Q: The target is a helix-turn-helix domain-containing protein from Nocardia, possibly just one domain of it.

Target: MVTQEEFDRQFGEPAAALRQRIEYQRMELAYTFGKSVRAARESRGWSVPGLARRARVSRAEIAAIEAGRSLPAAVTERVAATVGVRAPGVLGDSP

Starting antibody Fv: VH: QVQLQESGPGLVKPSETLSLTCTVSGGSINSLSYRFTWIRQSPGKGLEWIGHITYFGIASYNPSLKSRLTISIDTSKTQFSLKLSSVTAADTAIYYCVRSVRFDSDQIWGQGTMVTVSS VL: DIQMTQSPSSLSASVGDRVTITCQASQDIQYNLNWYQQKPGKAPKLLIYDAFKLETGVPSRFSGSGSGTDFTFTISSLQPEDIATYFCQHYFFFRSAFGGGTKVEIK

Folding the sequences together gives this model.
Amino acid sequence: MVTQEEFDRQFGEPAAALRQRIEYQRMELAYTFGKSVRAARESRGWSVPGLARRARVSRAEIAAIEAGRSLPAAVTERVAATVGVRAPGVLGDSP
Amino acid sequence: QVQLQESGPGLVKPSETLSLTCTVSGGSINSLSYRFTWIRQSPGKGLEWIGHITYFGIASYNPSLKSRLTISIDTSKTQFSLKLSSVTAADTAIYYCVRSVRFDSDQIWGQGTMVTVSS
Amino acid sequence: DIQMTQSPSSLSASVGDRVTITCQASQDIQYNLNWYQQKPGKAPKLLIYDAFKLETGVPSRFSGSGSGTDFTFTISSLQPEDIATYFCQHYFFFRSAFGGGTKVEIK
């Protein structure tokens, strides 16, 4: 049996609610990535400038990522590869 | 200081619906980062994450319970709720409600409420 | 979905011993793992978050390590008050699950 909430999630959400859920998911992906980057950096004993040098990005870009902001894919992919975490933008791959 | 309190019947008959409410007092529920979570614990299964909801109604459920489970939130009453249908003895447990900043900080746990499923 | 395999299910050790508990996730969860202590009749208490970060007020004999799929919780020198059941919990993305728990007793 499908509850009304399950039905609304799957089949009948209004366009505004769908947009809000997509925005929420995007914000949560960015937050999760930033947290993982910070944890990986700290586990290696690297400073923010140290990670910035290794990833060839600015210190401000590292600070923004670790604060949960979305940055261009090229920047985030380079940082992800440098610290050994998964880059953002993969929805539902690891729910 | 923020406090969470579970409430609901302690005894539920098999095949009926288990319904619990968690009341949040002494604080807000309207942050995008808050998660309102139900967790249960039984002698046979240990700790089991049931699911959570955001204050604007996006829920996530344990796949093993999803077909019987609804979590909802009423922001005007500062409450969130659990409904689990078609209960059996396997649903007998202590039920906890939790508010957290996502999963990893500012965790506030209720005291827990025992629910027994029995004739 | 992501399953957590915790081992051992129980252990017995002497005061002062180093105790090690492991959790394995069925998928890469990066650093999204908590460790809890639970004493009888009480709600679980968070000890470690983000796999290795110690919660405020938790004694330094407790530690966590690992990332990805393999995680370790360590009590460097077991104390009598550490008799409890310990749980790992992943919180990757929009879901969570607990490990089966490890009951720690004093010999």
């Amino acid at each position: 049996m499908v509850t009304q909430e399950e039905f609304d999630r799957q089949f009948g959400e209004p366009a505004a609610a769908l947009r809000q859920r997509i925005e929420y998911q995007r914000m949560e992906l960015a937050y999760t990535f930033g947290k993982s980057v910070r944890a990986a950096r700290e586990s290696r004993g690297w400073s923010v400038p140290g990670l910035a040098r290794r990833a060839r990005v600015s210190r401000a870009e590292i600070a923004a990522i670790e604060a949960g902001r979305s940055l261009p894919a090229a920047v985030t992919e380079r940082v992800a590869a440098t610290v050994g975490v998964r880059a953002p933008g993969v929805l539902g791959d690891s729910p | 200081q923020v406090q969470l309190q579970e409430s609901g019947p302690g005894l539920v008959k098999p095949s009926e619906t288990l319904s619990l409410t968690c009341t949040v007092s002494g604080g807000s529920i309207n942050s995008l980062s808050y998660r309102f979570t139900w967790i249960r614990q039984s002698p046979g299964k240990g700790l089991e994450w049931i699911g959570h909801i955001t204050y604007f109604g996006i829920a996530s459920y344990n796949p093993s319970l999803k077909s019987r489970l609804t979590i909802s939130i009423d922001t005007s009453k500062t409450q969130f709720s659990l409904k689990l249908s078609s209960v059996t003895a396997a649903d007998t447990a202590i039920y906890y409600c939790v508010r957290s900043v996502r999963f990893d900080s500012d965790q506030i746990w209720g005291q827990g409420t025992m629910v027994t499923v029995s004739s | 979905d992501i399953q957590m395999t915790q081992s051992p299910s129980s252990l017995s050790a002497s005061v002062g011993d180093r105790v090690t508990i492991t959790c394995q996730a069925s998928q890469d969860i990066q650093y999204n793992l908590n460790w809890y202590q639970q004493k009888p009749g009480k709600a679980p208490k968070l000890l470690i978050y983000d796999a290795f970060k110690l919660e405020t007020g938790v004694p330094s004999r407790f530690s966590g390590s690992g990332s990805g799929t393999d995680f370790t919780f360590t009590i460097s020198s077991l104390q009598p008050e550490d008799i409890a059941t310990y749980f790992c919990q992943h919180y990757f993305f929009f879901r969570s699950a607990f490990g089966g728990g490890t009951k720690v007793e004093i010999k």

How does this design sit?

A: The structures are computed, not measured, and each outcome reflects how a prediction model rates that variant's interface. Numbering is sequential along each chain, with H: for heavy, L: for light and no prefix for the target.

The loops lie along a helical stretch from R21 to S43. The heavy chain surrounds Y24 and pairs charges with E28 and K35, while the light chain covers Q25, L29 and the patch from K35 to S43. Each trial is compared with the template, the best design so far.

Q: Trial 1 is H:S33N, at a CDR-H1 serine with no steady target contact. What happens?

A: It ranks higher and becomes the template. The pose shifts, but the asparagine has no steady partner either, so contacts don't explain the gain.

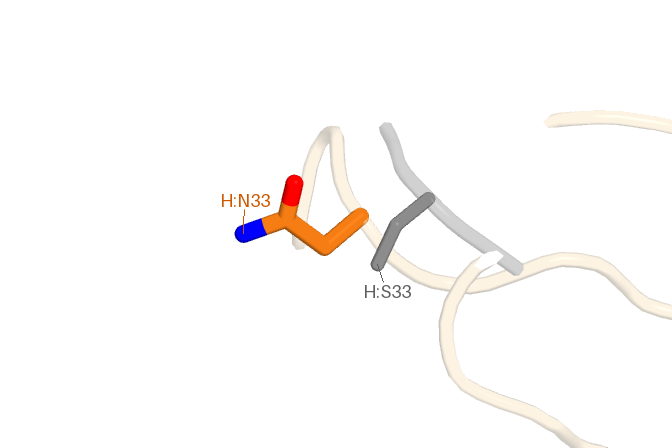
H:S33N has no target residue near enough to draw; close-ups show old side chains gray, new ones orange and target residues blue. These views use one predicted model apiece and draw its polar contacts as dashes; only those that persist from model to model count as bonds in the text.

Q: Trial 2 is L:D28N/L:Y31I/L:F93R/L:F94L. L:D28 grazes R86, and L:Y31 covers A39 and A40 and hydrogen-bonds to S43. L:F93 meets L29 and L91, and L:F94 meets Y24, Q25 and E28.

A: Predicted binding is greatly reduced, and the model cannot place the antibody reliably. Losing so much aromatic surface may be responsible, but no mutation can be singled out.

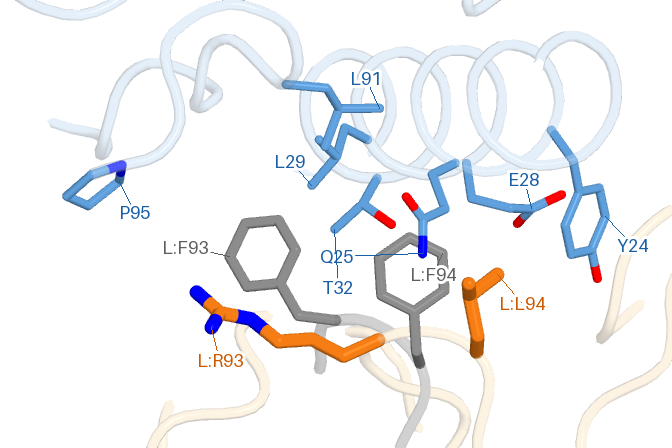
L:F94L and L:F93R with Y24, Q25, E28, L29 and L91.

Q: Trial 3 is H:Y61S/H:D104Y/L:F94W/L:R95L. H:D104 forms a salt bridge with K35, L:F94 lies on Y24, Q25 and E28, and the others lack steady contacts.

A: This variant is far less likely to bind, by the model, and its pose is uncertain. Larger rings might crowd the interface, though the mutations are not separated.

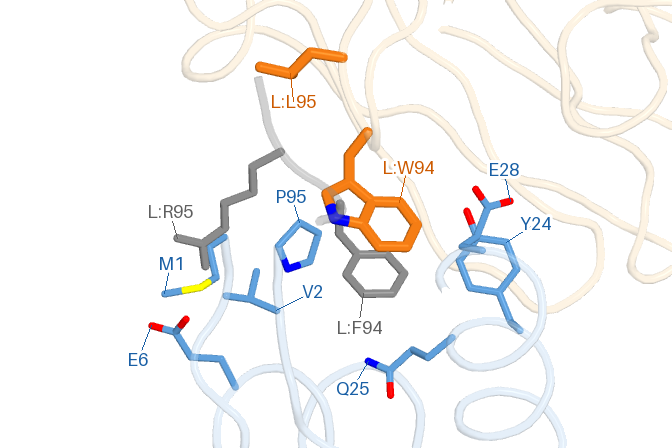
L:F94W and L:R95L with Y24, Q25, E28 and P95.

Q: Trial 4 is L:F94N alone, replacing that same CDR-L3 ring.

A: Predicted binding is essentially unchanged, and the template stays. The pose shifts and the asparagine makes no lasting contact, so the ring appears dispensable.

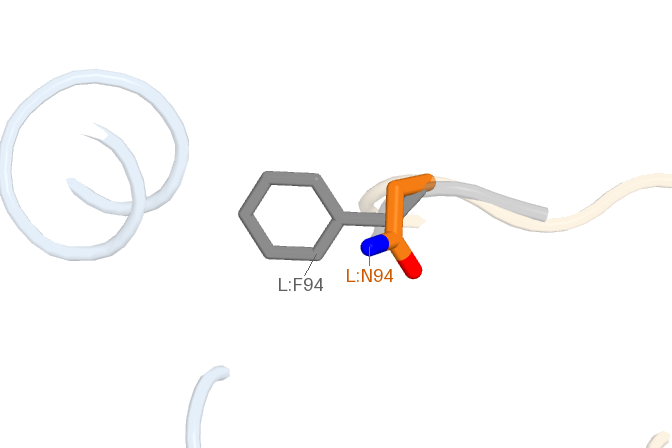
L:F94N, with the old binder laid onto the new pose and no target residue near enough to draw.

Q: Trial 5 is H:T54I/H:S60L/H:D104Y/L:Y31I. H:T54 touches Y24, H:S60 has no steady partner, H:D104 pairs with K35, and L:Y31 reaches A39, A40 and S43.

A: The set is computed to be strongly unfavorable, with no dependable pose. H:D104Y and L:Y31I each appeared in an earlier large drop, which makes them suspects without proving anything.

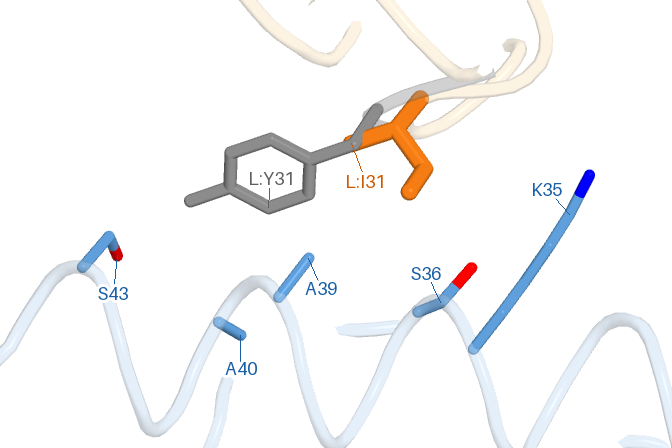
L:Y31I with K35, S36, A39, A40 and S43.

Q: Trial 6 is L:F52I. This CDR-L2 ring rests on A39 and S43.

A: It ranks lower. The pose shifts, and isoleucine keeps S43 but loses A39. A flat ring probably covers the small alanine better than a branched side chain does.

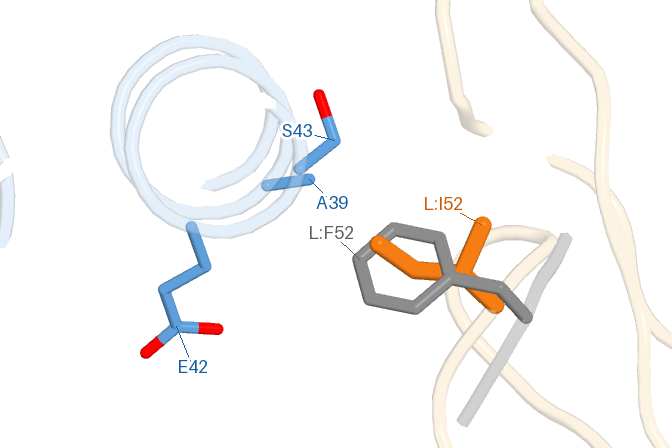
L:F52I with A39, E42 and S43.

Q: Trial 7 is H:T54D, at the CDR-H2 threonine against Y24.

A: The predicted effect is strongly negative, and no trustworthy pose emerges. A carboxylate may be costly to bury against Y24, particularly with the acidic E28 one helical turn away.

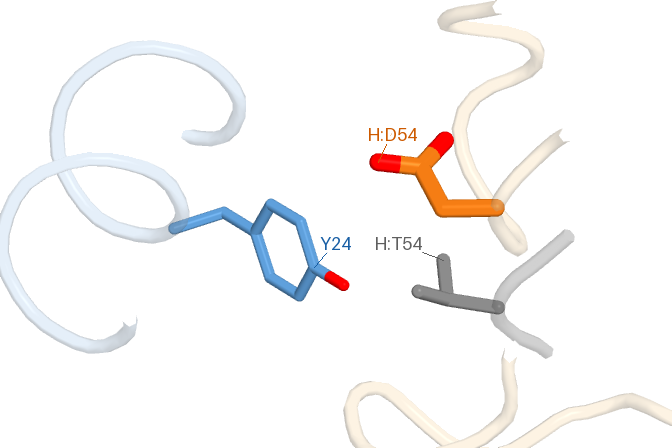
H:T54D with Y24.

Q: Trial 8 is H:T54Y/H:S60D/L:K53H/L:F93L. H:T54 touches Y24 and H:S60 is free. L:K53 pairs with E42 but sits near the like-charged R38, and L:F93 contacts L29 and L91.

A: Predicted binding is improved, and all four mutations enter the template. In a shifted pose, H:Y54 lies against Y24 and hydrogen-bonds to E28. H:D60 forms a salt bridge with R21 and a hydrogen bond to Y24, while H:R35 loses its bond to Y24. L:H53 bonds to E42, L:L93 meets T32, and CDR-L1 gains hydrogen bonds to R86. Better polar pairing and less repulsion from R38 plausibly help, but the credit belongs to the set.

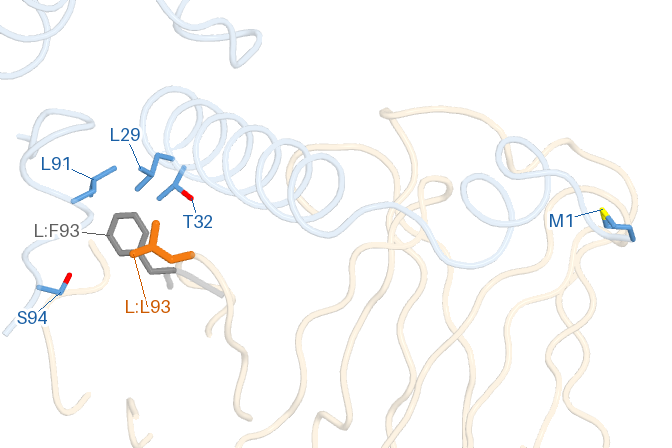
L:F93L with L29, T32 and L91.

Q: Trial 9 is H:F103A, in CDR-H3, where the ring leans on K35.

A: The rank hardly moves, so the template stays. Alanine only brushes K35, but H:I58 picks up Q20 and L:L93 picks up L29, perhaps compensating.

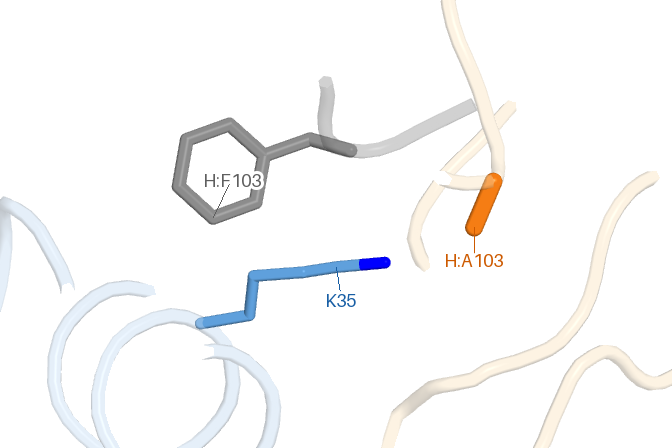
H:F103A with K35, the old binder laid onto the new pose.

Q: Trial 10 is L:Y31D/L:F92Y. L:Y31 covers A39 and A40 and bonds to S43, and L:F92 sits against T32 and L91.

A: It ranks far lower and has no reliable pose. A charge facing the alanines could be unfavorable, as could a hydroxyl near L91.

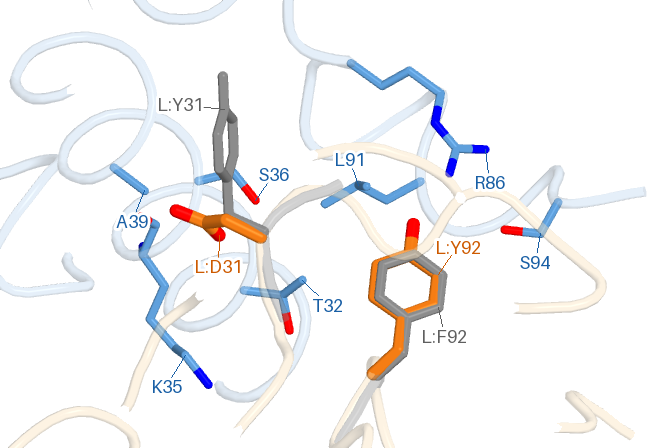
L:Y31D and L:F92Y, laid onto the template's pose, with T32, A39 and L91.

Q: Trial 11 is L:N32L/L:F52H. L:N32 lightly touches T32, K35 and S36, and L:F52 contacts A39, E42 and S43.

A: The pair is computed to be favorable and is carried forward. Leucine settles against T32 and K35, likely suiting their nonpolar carbons. Histidine keeps a ring on A39 and hydrogen-bonds to E42. The gain comes despite losing the H:D104 salt bridge to K35 and the L:Y31 bond to S43.

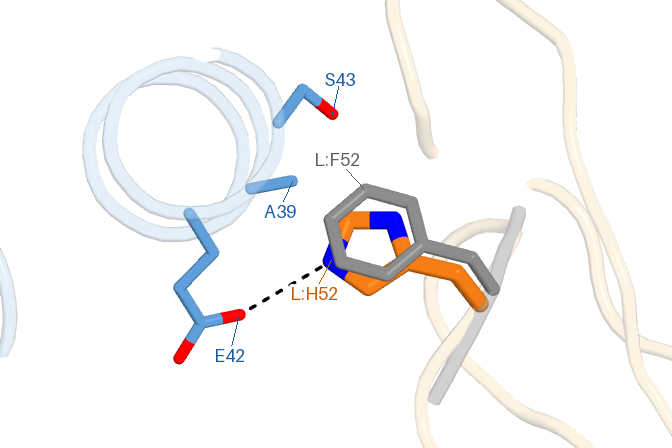
L:F52H with A39, E42 and S43.

Q: Trial 12 is H:L32R/H:V101D/L:Y91N. H:L32 skims M27 and Y31, and the others have no steady target contact.

A: The variant is more likely to bind, by the model, and becomes the template. Arginine only skims M27 and the others still lack partners, but H:D104 regains its salt bridge with K35. The effect may be indirect, through loop shape.

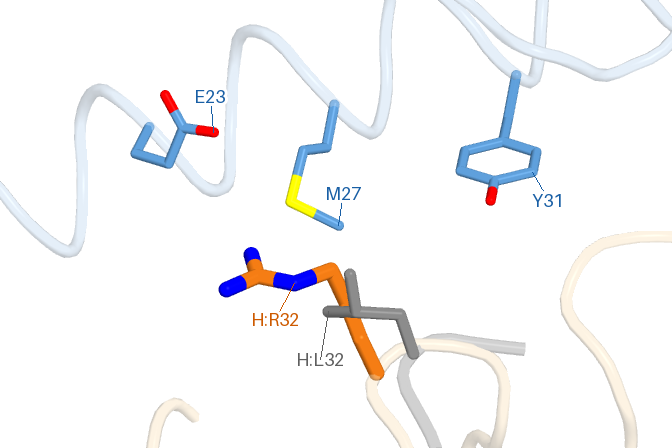
H:L32R with E23, M27 and Y31.

Q: Trial 13 is H:R102L/H:F103L/L:H53N. H:R102 pairs with E28 and touches Y31, H:F103 contacts Y31, K35 and A67, and L:H53 bonds to R38 and E42.

A: The predicted effect is about neutral, and nothing is kept. Both leucines touch Y31 and the asparagine holds E42, which may offset losing the CDR-H3 salt bridges to E28 and K35.

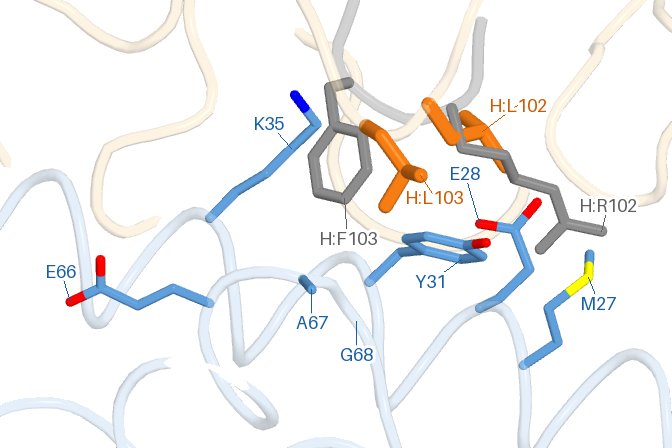
H:R102L and H:F103L with E28, Y31, K35 and A67.

Q: Trial 14 is H:F103W/L:F94M. The heavy-chain ring meets Y31, K35 and A67, and the light-chain ring meets Y24, Q25 and E28.

A: It ranks about level, leaving the template in place. Tryptophan extends to G68, methionine gives up Y24, and L:H53 loses its bond to R38. Both mutated positions seem tolerant.

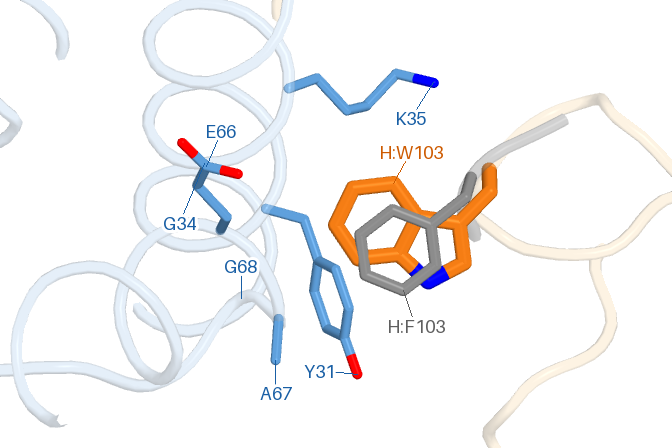
H:F103W with Y31, K35, A67 and G68.

Q: Trial 15 is H:R35N/L:D28N. H:R35 forms a salt bridge with E28, and L:D28 forms one with R86.

A: Predicted binding stays about the same, and the template stands. Both bridges go, though L:N28 still touches R86. H:R102 and H:Y54 may be enough to satisfy E28.

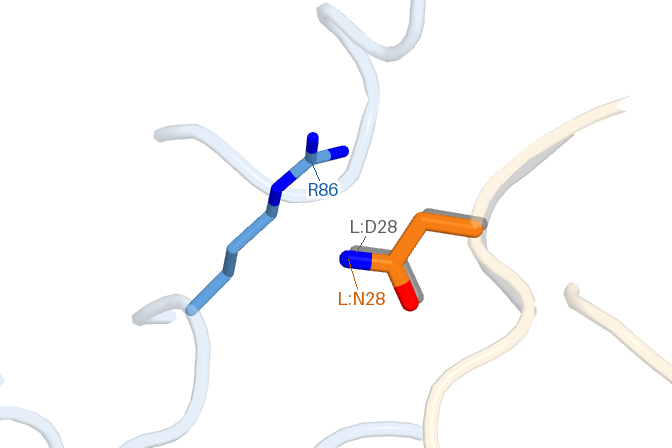
L:D28N with R86.

Q: Trial 16 is L:Y31F, at the CDR-L1 tyrosine over A39 and A40.

A: The model sees little difference, and tyrosine stays. Phenylalanine covers the same alanines, so the hydroxyl looks unnecessary. The large drops in sets containing L:Y31I or L:Y31D are consistent with the ring mattering.

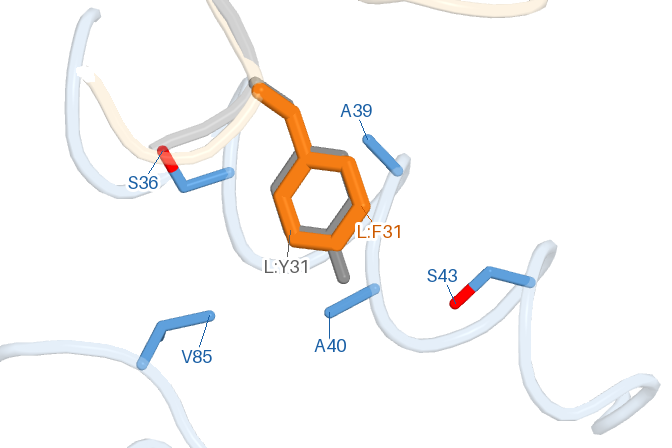
L:Y31F with S36, A39, A40 and S43.

Q: Which design is best overall?

A: The one from trial 12, which ranks far higher than the start and has a confidently predicted interface. It carries H:L32R/H:S33N/H:T54Y/H:S60D/H:V101D and L:N32L/L:F52H/L:K53H/L:Y91N/L:F93L.

Final design: VH: QVQLQESGPGLVKPSETLSLTCTVSGGSINSRNYRFTWIRQSPGKGLEWIGHIYYFGIADYNPSLKSRLTISIDTSKTQFSLKLSSVTAADTAIYYCVRSDRFDSDQIWGQGTMVTVSS VL: DIQMTQSPSSLSASVGDRVTITCQASQDIQYLLNWYQQKPGKAPKLLIYDAHHLETGVPSRFSGSGSGTDFTFTISSLQPEDIATYFCQHNFLFRSAFGGGTKVEIK

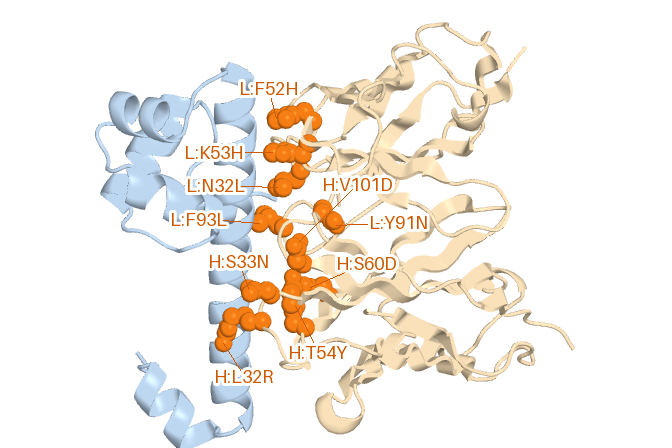
The final complex, with the target pale blue, the binder pale orange and side chains that differ from the start as orange spheres.

Q: What does this target want from a binder?

A: The predictions favor gripping both ends of the helical stretch. At one end, H:Y54 covers Y24 and bonds to E28, while the acidic H:D60 pairs with R21. At the other, they favor rings at L:31 and L:52 over A39, and histidines at L:52 and L:53 bonding to E42. In between, leucines at L:32 and L:93 suit the surface around L29, T32 and K35, with acidic residues meeting the charge of K35. Most of these choices arrived in groups, so their individual worth is uncertain.

H:103 and L:94 tolerate varied side chains, and several salt bridges appear expendable. The clearest things to avoid are aspartate at H:54 and isoleucine at L:52. On weaker evidence, the predictions also argue against removing the ring at L:31 or putting tyrosine at H:104.